The target was an Hpt (histidine phosphotransfer) protein from Nitratidesulfovibrio, possibly a single domain of it. Its site was almost entirely helical, with hydrophobic side chains in one region and charged ones in another.

Target sequence: MSQPPLPPVFDIDGVLHRLQGDREFLTLLLDTFLPDFADRLTKMQVALGEGRLADLARLAHSLKGASATIGASRLHQRAAALDQACRDEDMATARLEWLGLLEDADLTREQIGAWLTANRT

Starting antibody Fv: VH: QVQLVQSGAEVKKPGASVKVSCKASGYTFTDYEMHWVRQAPGQGLEWVGWILVKLNEAFYAQKFRGRVTMTRDTSISTAYMELSRLRSDDTAVYYCARELDEEGGPGGWFDPWGRGTLVTVSS VL: QAVLTQPPSVSGAPGQRVTISCTGSSSVLVFIFVFHWYQQLPGTAPKLLIYEDNKRASGVPDRFSGSKSGTSASLAITGLQAEDEADYYCQSLLYSTDEYVFGGGTQLTVL

Predicted complex (target, then binder):
């Protein structure tokens, strides 16, 4: 039984294709996403630490949608899994998916940041 | 067949409260979230909030916080929306709608909708 | 101020093609990632028409189609029929507030 291959951390080619090559719009999208994403991670950490699984599910649900659109494919997979674990009231899985989400968030911010640096002025 | 059956029309005075019900059938009620959307006469659709059915936890549009409560009873597969301190501009048809998602996608669309419950607020 | 802007009305003759646009406001367009469309016939509840930008709901004829270009969505109706006379709404989830938002609606008249 095989597992599907891991999605890319940041699928730049996929997102640019969907944006018809509009690098300026992608830059605006990513510049807007990153601060909101950092704030959302803080809220998610607090929600998990306080056992507020419904709040965590809501926060993960919106992140799942945003991540798919910006090409953050690993983050999308983690957010979807965290959302489901919260809705199932599976605290153990929720904690594991959160740890993985934090690792993928670090990778995602690093790769997006590198792309932004390479593609500004 | 998936169905959402809503309670009947209500006439209320300003300052009163109203509680609208939405009975689900044809699917596992706790597997999907329930939304409430209203439509004032001659106007568009306005999102009121949603309930995480399995967890009995609700989230409201900012405009309605403090006046709306959404709950459910899983034993009869029924969702409820209660709106308090009614004003004349709360006159609207109130719809329940089930949120659907597809695995791997962004999700977040509504299917099906209830037929709506007219709430009329007049002095 | 509407988060999603639609034209208030469009019209067409039977057999023609019409399109209905849905555009996020400049302040929120980067937080809107996917669009869904609903048809509301006079005196009835909304009914799902298109989900996830371009997927038709079960039972929706293929003369209805959806598309997205950047942050603007479009619903196209070809072979226009009298029974298509209805109000049409776009909908999305706004990432920054986690709120669901509808466009203002478009009244389609079949002449």
């Amino acid at each position: 039984m095989s597992q599907p291959p891991l999605p890319p951390v940041f699928d730049i080619d996929g997102v640019l294709h969907r944006l018809q090559g509009d690098r300026e719009f992608l830059t605006l999208l990513l510049d807007t996403f990153l601060p909101d994403f950092a704030d959302r991670l803080t809220k998610m950490q607090v929600a998990l630490g306080e056992g507020r699984l419904a709040d965590l599910a809501r926060l993960a649900h919106s992140l799942k949608g945003a991540s798919a659109t910006i090409g953050a494919s690993r983050l999308h997979q983690r957010a979807a899994a965290l959302d489901q674990a919260c809705r199932d009231e599976d605290m153990a899985t929720a904690r594991l998916e959160w740890l993985g989400l934090l690792e993928d968030a670090d990778l995602t911010r690093e790769q997006i940041g590198a792309w932004l640096t390479a593609n500004r002025t | 067949q998936v169905q959402l059956v809503q309670s009947g029309a209500e006439v209320k005075k300003p300052g009163a409260s109203v509680k609208v019900s939405c009975k689900a059938s044809g699917y596992t009620f706790t597997d999907y979230e329930m939304h409430w959307v209203r439509q004032a006469p001659g106007q568009g659709l306005e999102w009121v909030g949603w309930i995480l059915v399995k967890l009995n936890e609700a989230f409201y549009a900012q405009k309605f916080r403090g006046r709306v409560t959404m709950t459910r009873d899983t034993s009869i597969s029924t969702a409820y929306m209660e709106l308090s301190r009614l004003r004349s501009d709360d006159t609207a048809v109130y719809y329940c709608a089930r949120e659907l998602d597809e695995e791997g996608g962004p999700g977040g669309w509504f299917d099906p909708w209830g037929r709506g419950t007219l709430v009329t607020v007049s002095s | 101020q509407a988060v999603l802007t639609q034209p208030p009305s469009v019209s067409g003759a039977p057999g023609q093609r019409v399109t209905i646009s849905c555009t996020g406001s400049s302040s929120v367009l980067v937080f809107i990632f996917v669009f869904h469309w609903y048809q509301q016939l006079p005196g009835t509840a909304p009914k799902l028409l298109i989900y996830e930008d371009n997927k038709r709901a079960s039972g929706v004829p293929d003369r209805f189609s959806g598309s997205k270009s950047g942050t603007s969505a479009s619903l196209a109706i070809t072979g226009l029929q009298a029974e298509d006379e209805a109000d049409y709404y776009c909908q999305s989830l706004l990432y920054s507030t986690d709120e669901y938002v509808f466009g203002g609606g478009t009244q389609l008249t079949v002449l």

All structures and binding effects here came from prediction, not measurement. Binder residues carry a VH or VL label and are numbered sequentially along each chain. Each step modified the best design so far, the incumbent.

## Step 1: VH F59D and E99D

The VH F59D and E99D variant was predicted to bind worse. VH F59 had covered target A54, D55 and R58, whereas aspartate reached only R58, forming a salt bridge. The shorter VH D99 lost a hydrogen bond to target H61. The new charge pair apparently could not repay these losses.

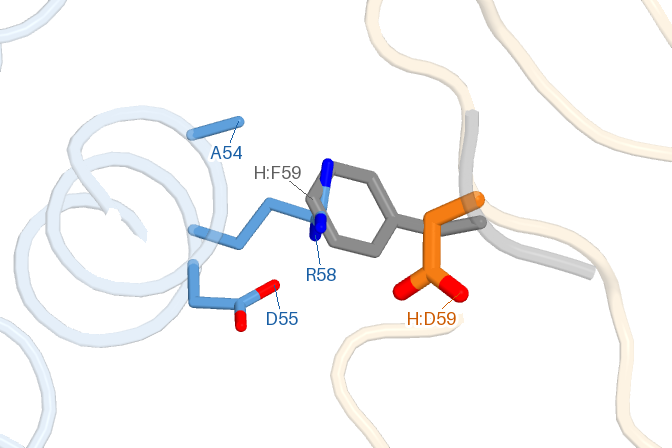
VH F59D beside target A54, D55 and R58, with the old side chain gray, the new one orange and target residues blue. The close-ups each come from a single predicted structure, whose polar contacts are dashed; only those that persist from model to model count as bonds in the text.

## Step 2: VL F33L

VL F33L was predicted to leave the binder on par with the incumbent. Phenylalanine had touched target L29, A66, T69 and I70, while leucine kept only T69. The ring seemed to contribute less than its contacts suggested.

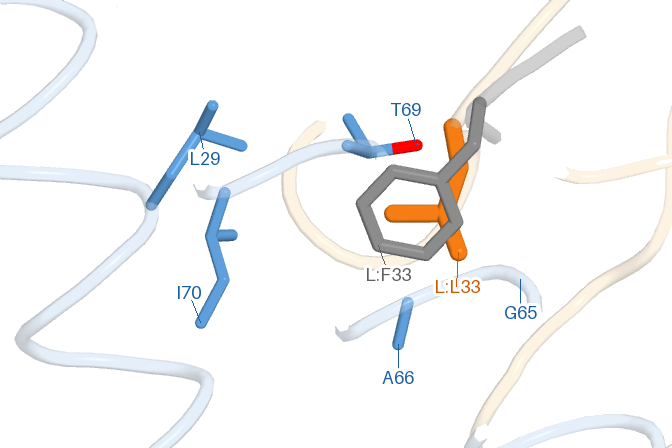
VL F33L with target L29, G65, A66, T69 and I70.

## Step 3: VL S96F

VL S96F brought a predicted loss of affinity. Serine had grazed target D36, and phenylalanine pressed against it. Crowding a carboxylate with a nonpolar ring may have displaced water without replacing its hydrogen bonds.

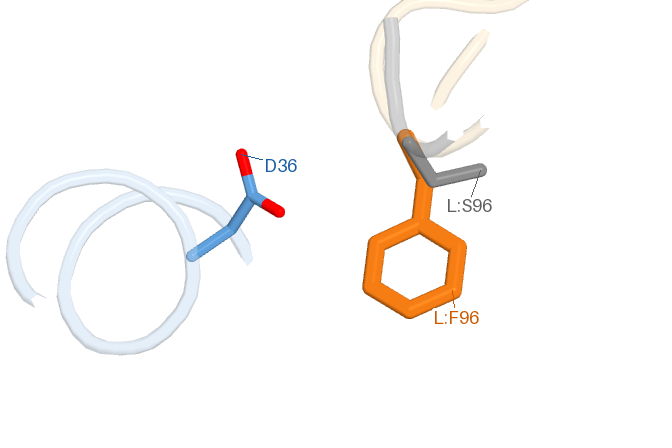
VL S96F beside target D36.

## Step 4: VL I32L and Y95F

With VL I32L and Y95F, the interface was predicted to bind better, and both mutations were carried forward. VL I32 had lacked a stable contact, but leucine settled against target G65, where the absent side chain leaves room for close packing.

VL F95 retained tyrosine's contacts with target F33, D36, R40, S62, L63 and A66. It kept a backbone hydrogen bond to target R40 but lost the side-chain one, suggesting that the ring mattered more than the hydroxyl. Neither mutation could be credited alone.

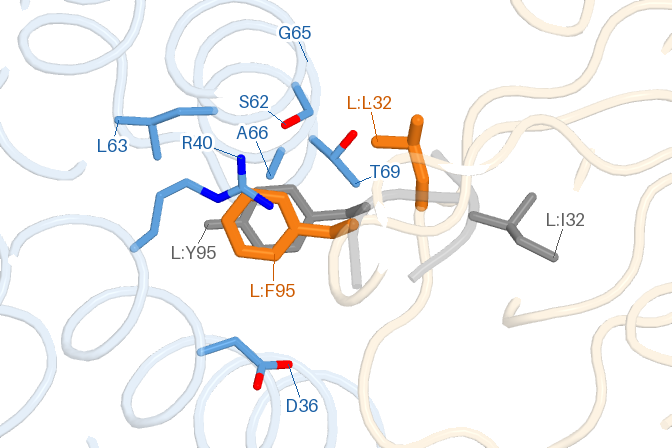
VL Y95F and I32L among target D36, R40, S62, L63, G65, A66 and T69.

## Step 5: VL L29V

A binder carrying VL L29V was expected to roughly match the incumbent. Leucine had only brushed target T32, and valine made no lasting contact, so there was probably little to lose.

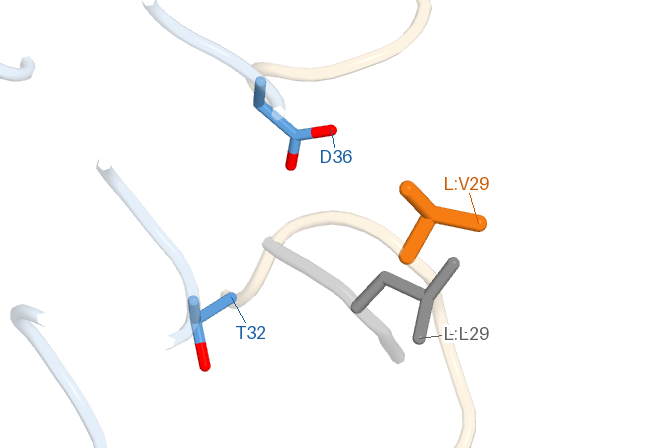
VL L29V near target T32 and D36.

## Step 6: VH P106S and VL L29F

VH P106S with VL L29F left predicted affinity about level. Proline had rested on target G65 and A68, while serine only skimmed G65. VL F29 reached target F25, and the VH G105 backbone gained a hydrogen bond to target H76. Gains and losses may have cancelled, and neither mutation was kept.

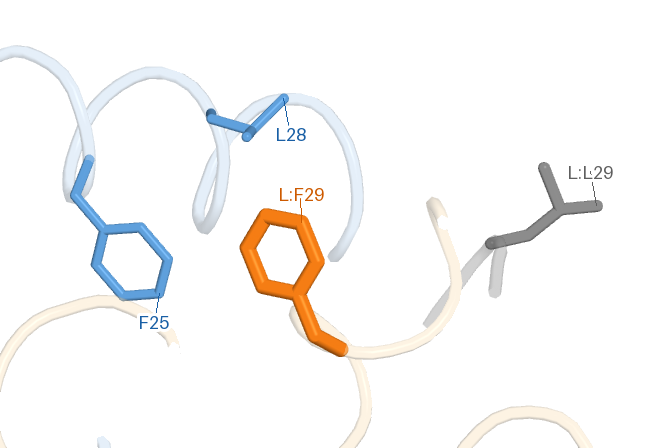
VL L29F near target F25 and L28, with the old binder overlaid on the new pose.

## Step 7: VL D98K

For the VL D98K variant, predicted binding was far worse. Aspartate had formed salt bridges with target R40 and R58, plus a hydrogen bond to target S62. With lysine, the binder could not be placed reliably. A positive charge between two arginines probably turned attraction into repulsion.

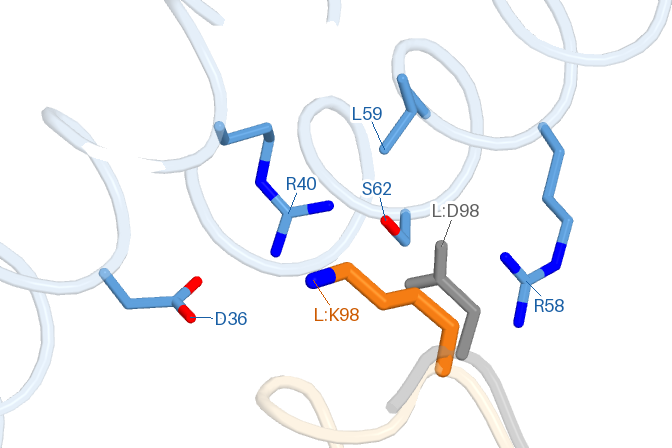
VL D98K with target D36, R40, R58, L59 and S62.

## Step 8: VH F59W and G105H, VL L32T

Combining VH F59W, VH G105H and VL L32T gave a poorer predicted binder than the incumbent. Tryptophan preserved the packing against target A54, D55 and R58 and added a hydrogen bond to D55. Histidine, like the glycine before it, hardly met the target. Threonine lost leucine's contact with target G65. That loss, or reduced loop flexibility without glycine, could have been responsible.

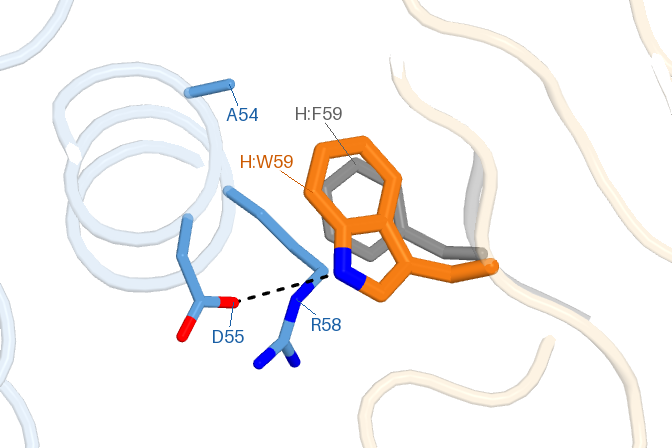
VH F59W beside target A54, D55 and R58.

## Step 9: VH F59S

VH F59S lowered predicted affinity. Serine still met target R58 but no longer reached A54 or D55. This single mutation supported what step 1 had suggested: a broad side chain suited this stretch of helix better than a small polar one.

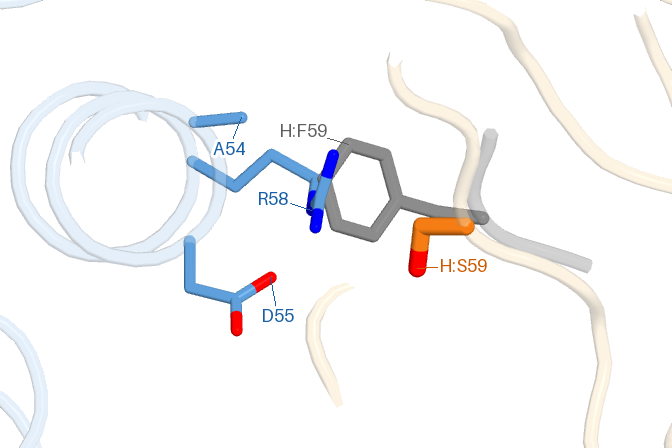
VH F59S beside target A54, D55 and R58.

## Step 10: VL F33V, V34I and Y100F

The VL F33V, V34I and Y100F variant was predicted to bind much as before. VL F33, which lay against target F25 and L29 in the incumbent, gave way to a valine on target G65 and A66. VL position 34 still grazed target T69, and VL position 100 lost a faint contact with target H61. Meanwhile VL F31 picked up target F33, A66 and T69, perhaps compensating for the missing ring.

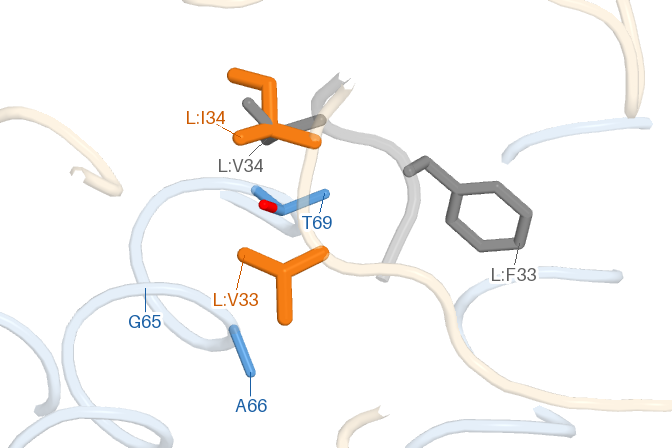
VL F33V and V34I near target G65, A66 and T69, with the old binder overlaid on the new pose.

## Step 11: VL V30Y, L32Y and V34T

VL V30Y, L32Y and V34T produced a binder modelled as comparable to the incumbent. VL Y32 spread across target L29, T32, F33, D36 and A66 and hydrogen-bonded to the target backbone. However, VL Y30 gave up valine's packing against target T32 and D36, VL T34 lost a slight touch on target T69, and VL F95 lost target F33. Contacts seemed to have been redistributed without net benefit.

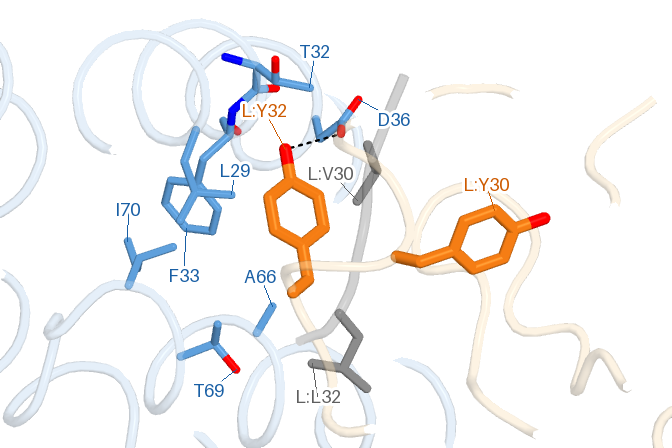
VL L32Y and V30Y with target L29, T32, F33, D36, A66, T69 and I70.

## Step 12: VH E57S and P106S, VL F33A

VH E57S, VH P106S and VL F33A together raised predicted affinity, making this the new incumbent. Each traded packing for a marginal contact. VH S57 loosened from target A54, VH S106 left target A68 and only skimmed K64 and G65, and VL A33 left target F25 and L29 to brush T69.

The gains appeared nearby. The VH G105 backbone hydrogen-bonded to target H76, as in step 6, and VL S27 and V28 closed onto target F25. Removing a proline and a bulky ring may have let the loops settle, although no single mutation could take the credit.

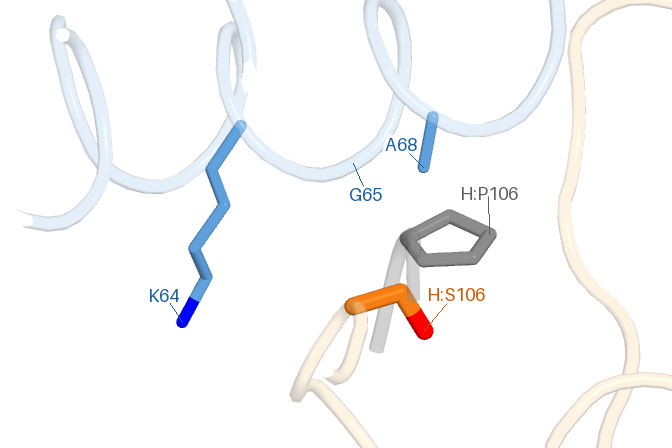
VH P106S near target K64, G65 and A68.

## Step 13: VH L52A, VL A33G and Y100R

With VH L52A, VL A33G and VL Y100R, the interface was predicted to bind worse. VH L52 had lain against target A54 and R87, VL A33 had grazed target T69, and VL Y100 had hydrogen-bonded to target H61. None of the replacements held a contact. The pose also shifted, and the hydrogen bonds from VH E99 to target H61 and from VH G105 to target H76 disappeared, so several losses probably contributed.

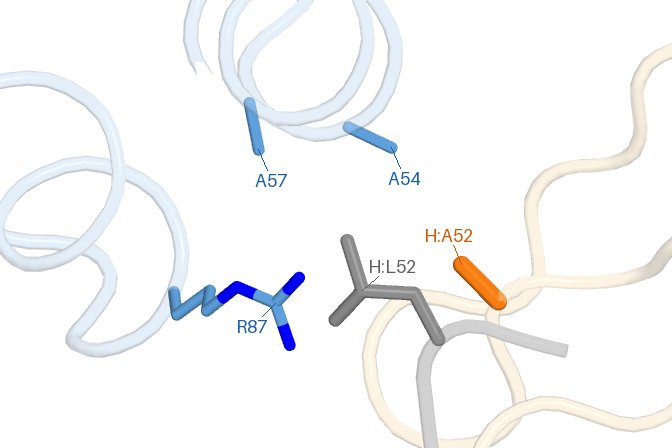
VH L52A with target A54, A57 and R87.

## Step 14: VH S57E

VH S57E gave a better predicted binder than the incumbent and was kept. Where serine had scarcely reached target A54, the restored glutamate packed against it. VH F59 regained target A54 and D55, and VH W50 added target H61, although VH L52 lost target R87. No new salt bridge appeared, so length may have mattered more than charge. Step 12 had evidently improved despite VH E57S.

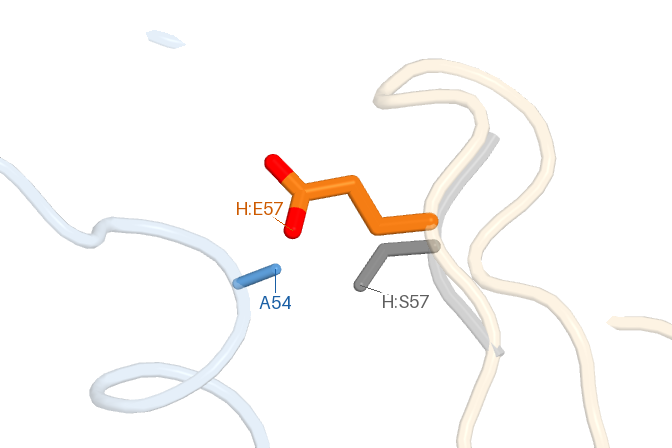
VH S57E beside target A54.

## Step 15: VH S106N and VL F31S

VH S106N with VL F31S led to a drop in predicted affinity. Asparagine replaced serine's glancing contacts with a hydrogen bond to target H76. But VL F31 had nestled among target V15, L19, F25, L29 and I70, and VL S31 reached none of them. Uncovering that hydrophobic patch probably outweighed the new bond.

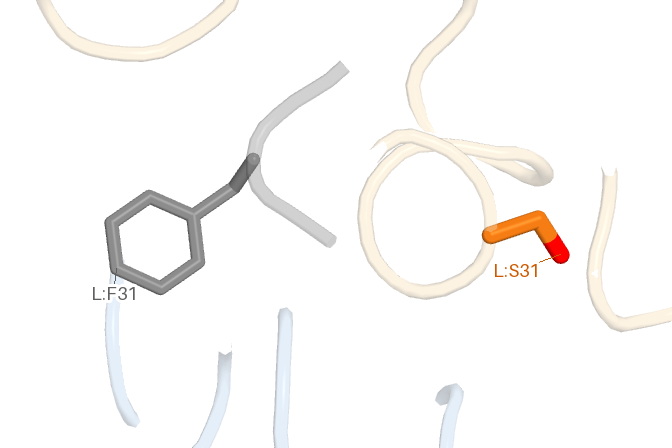
VL F31S with the old binder overlaid on the new pose and no target residue near enough to draw.

## The resulting design

The step 14 variant ranked highest, with predicted binding far better than the start. It carried VH P106S and VL I32L, F33A and Y95F.

Final sequence: VH: QVQLVQSGAEVKKPGASVKVSCKASGYTFTDYEMHWVRQAPGQGLEWVGWILVKLNEAFYAQKFRGRVTMTRDTSISTAYMELSRLRSDDTAVYYCARELDEEGGSGGWFDPWGRGTLVTVSS VL: QAVLTQPPSVSGAPGQRVTISCTGSSSVLVFLAVFHWYQQLPGTAPKLLIYEDNKRASGVPDRFSGSKSGTSASLAITGLQAEDEADYYCQSLLFSTDEYVFGGGTQLTVL

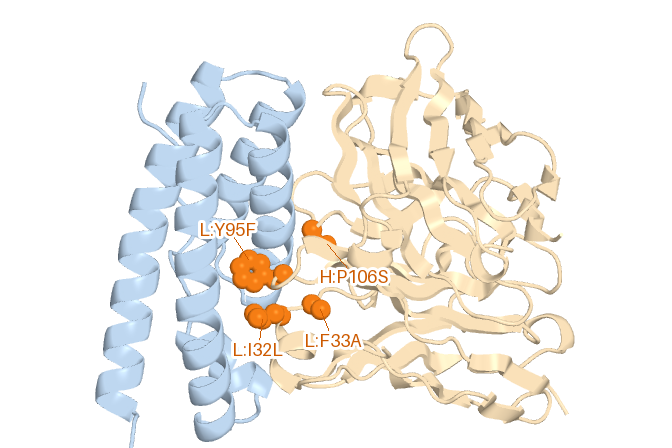
The final complex, with the target pale blue, the binder pale orange and side chains that differ from the start as orange spheres.

## What this target wants

On the hydrophobic side, the predictions favored phenylalanine at VL 31 over the patch around target F25 and L29, flanked by the nonpolar VL V28 and L32. They also favored an aromatic ring at VL 95 against target F33 and L63. Alanine at VL 33 and serine at VH 106 helped as a pair, perhaps by letting neighboring residues approach.

On the charged side, they favored aspartate at VL 98 between target R40 and R58, a broad ring at VH 59 and glutamate at VH 57. VH L52 packed against target A54, while VH E99 and VL Y100 hydrogen-bonded to target H61. Salt bridges also joined VH E33, K54 and D101 to target R87, D88 and K64, respectively, though these were never varied.

The predictions argued most strongly against a positive charge at VL 98, and also against a small polar residue at VH 59 or a bulky nonpolar ring at VL 96. Shrinking VL F31 or VH L52 looked unfavorable too, though that evidence came only from combined mutations.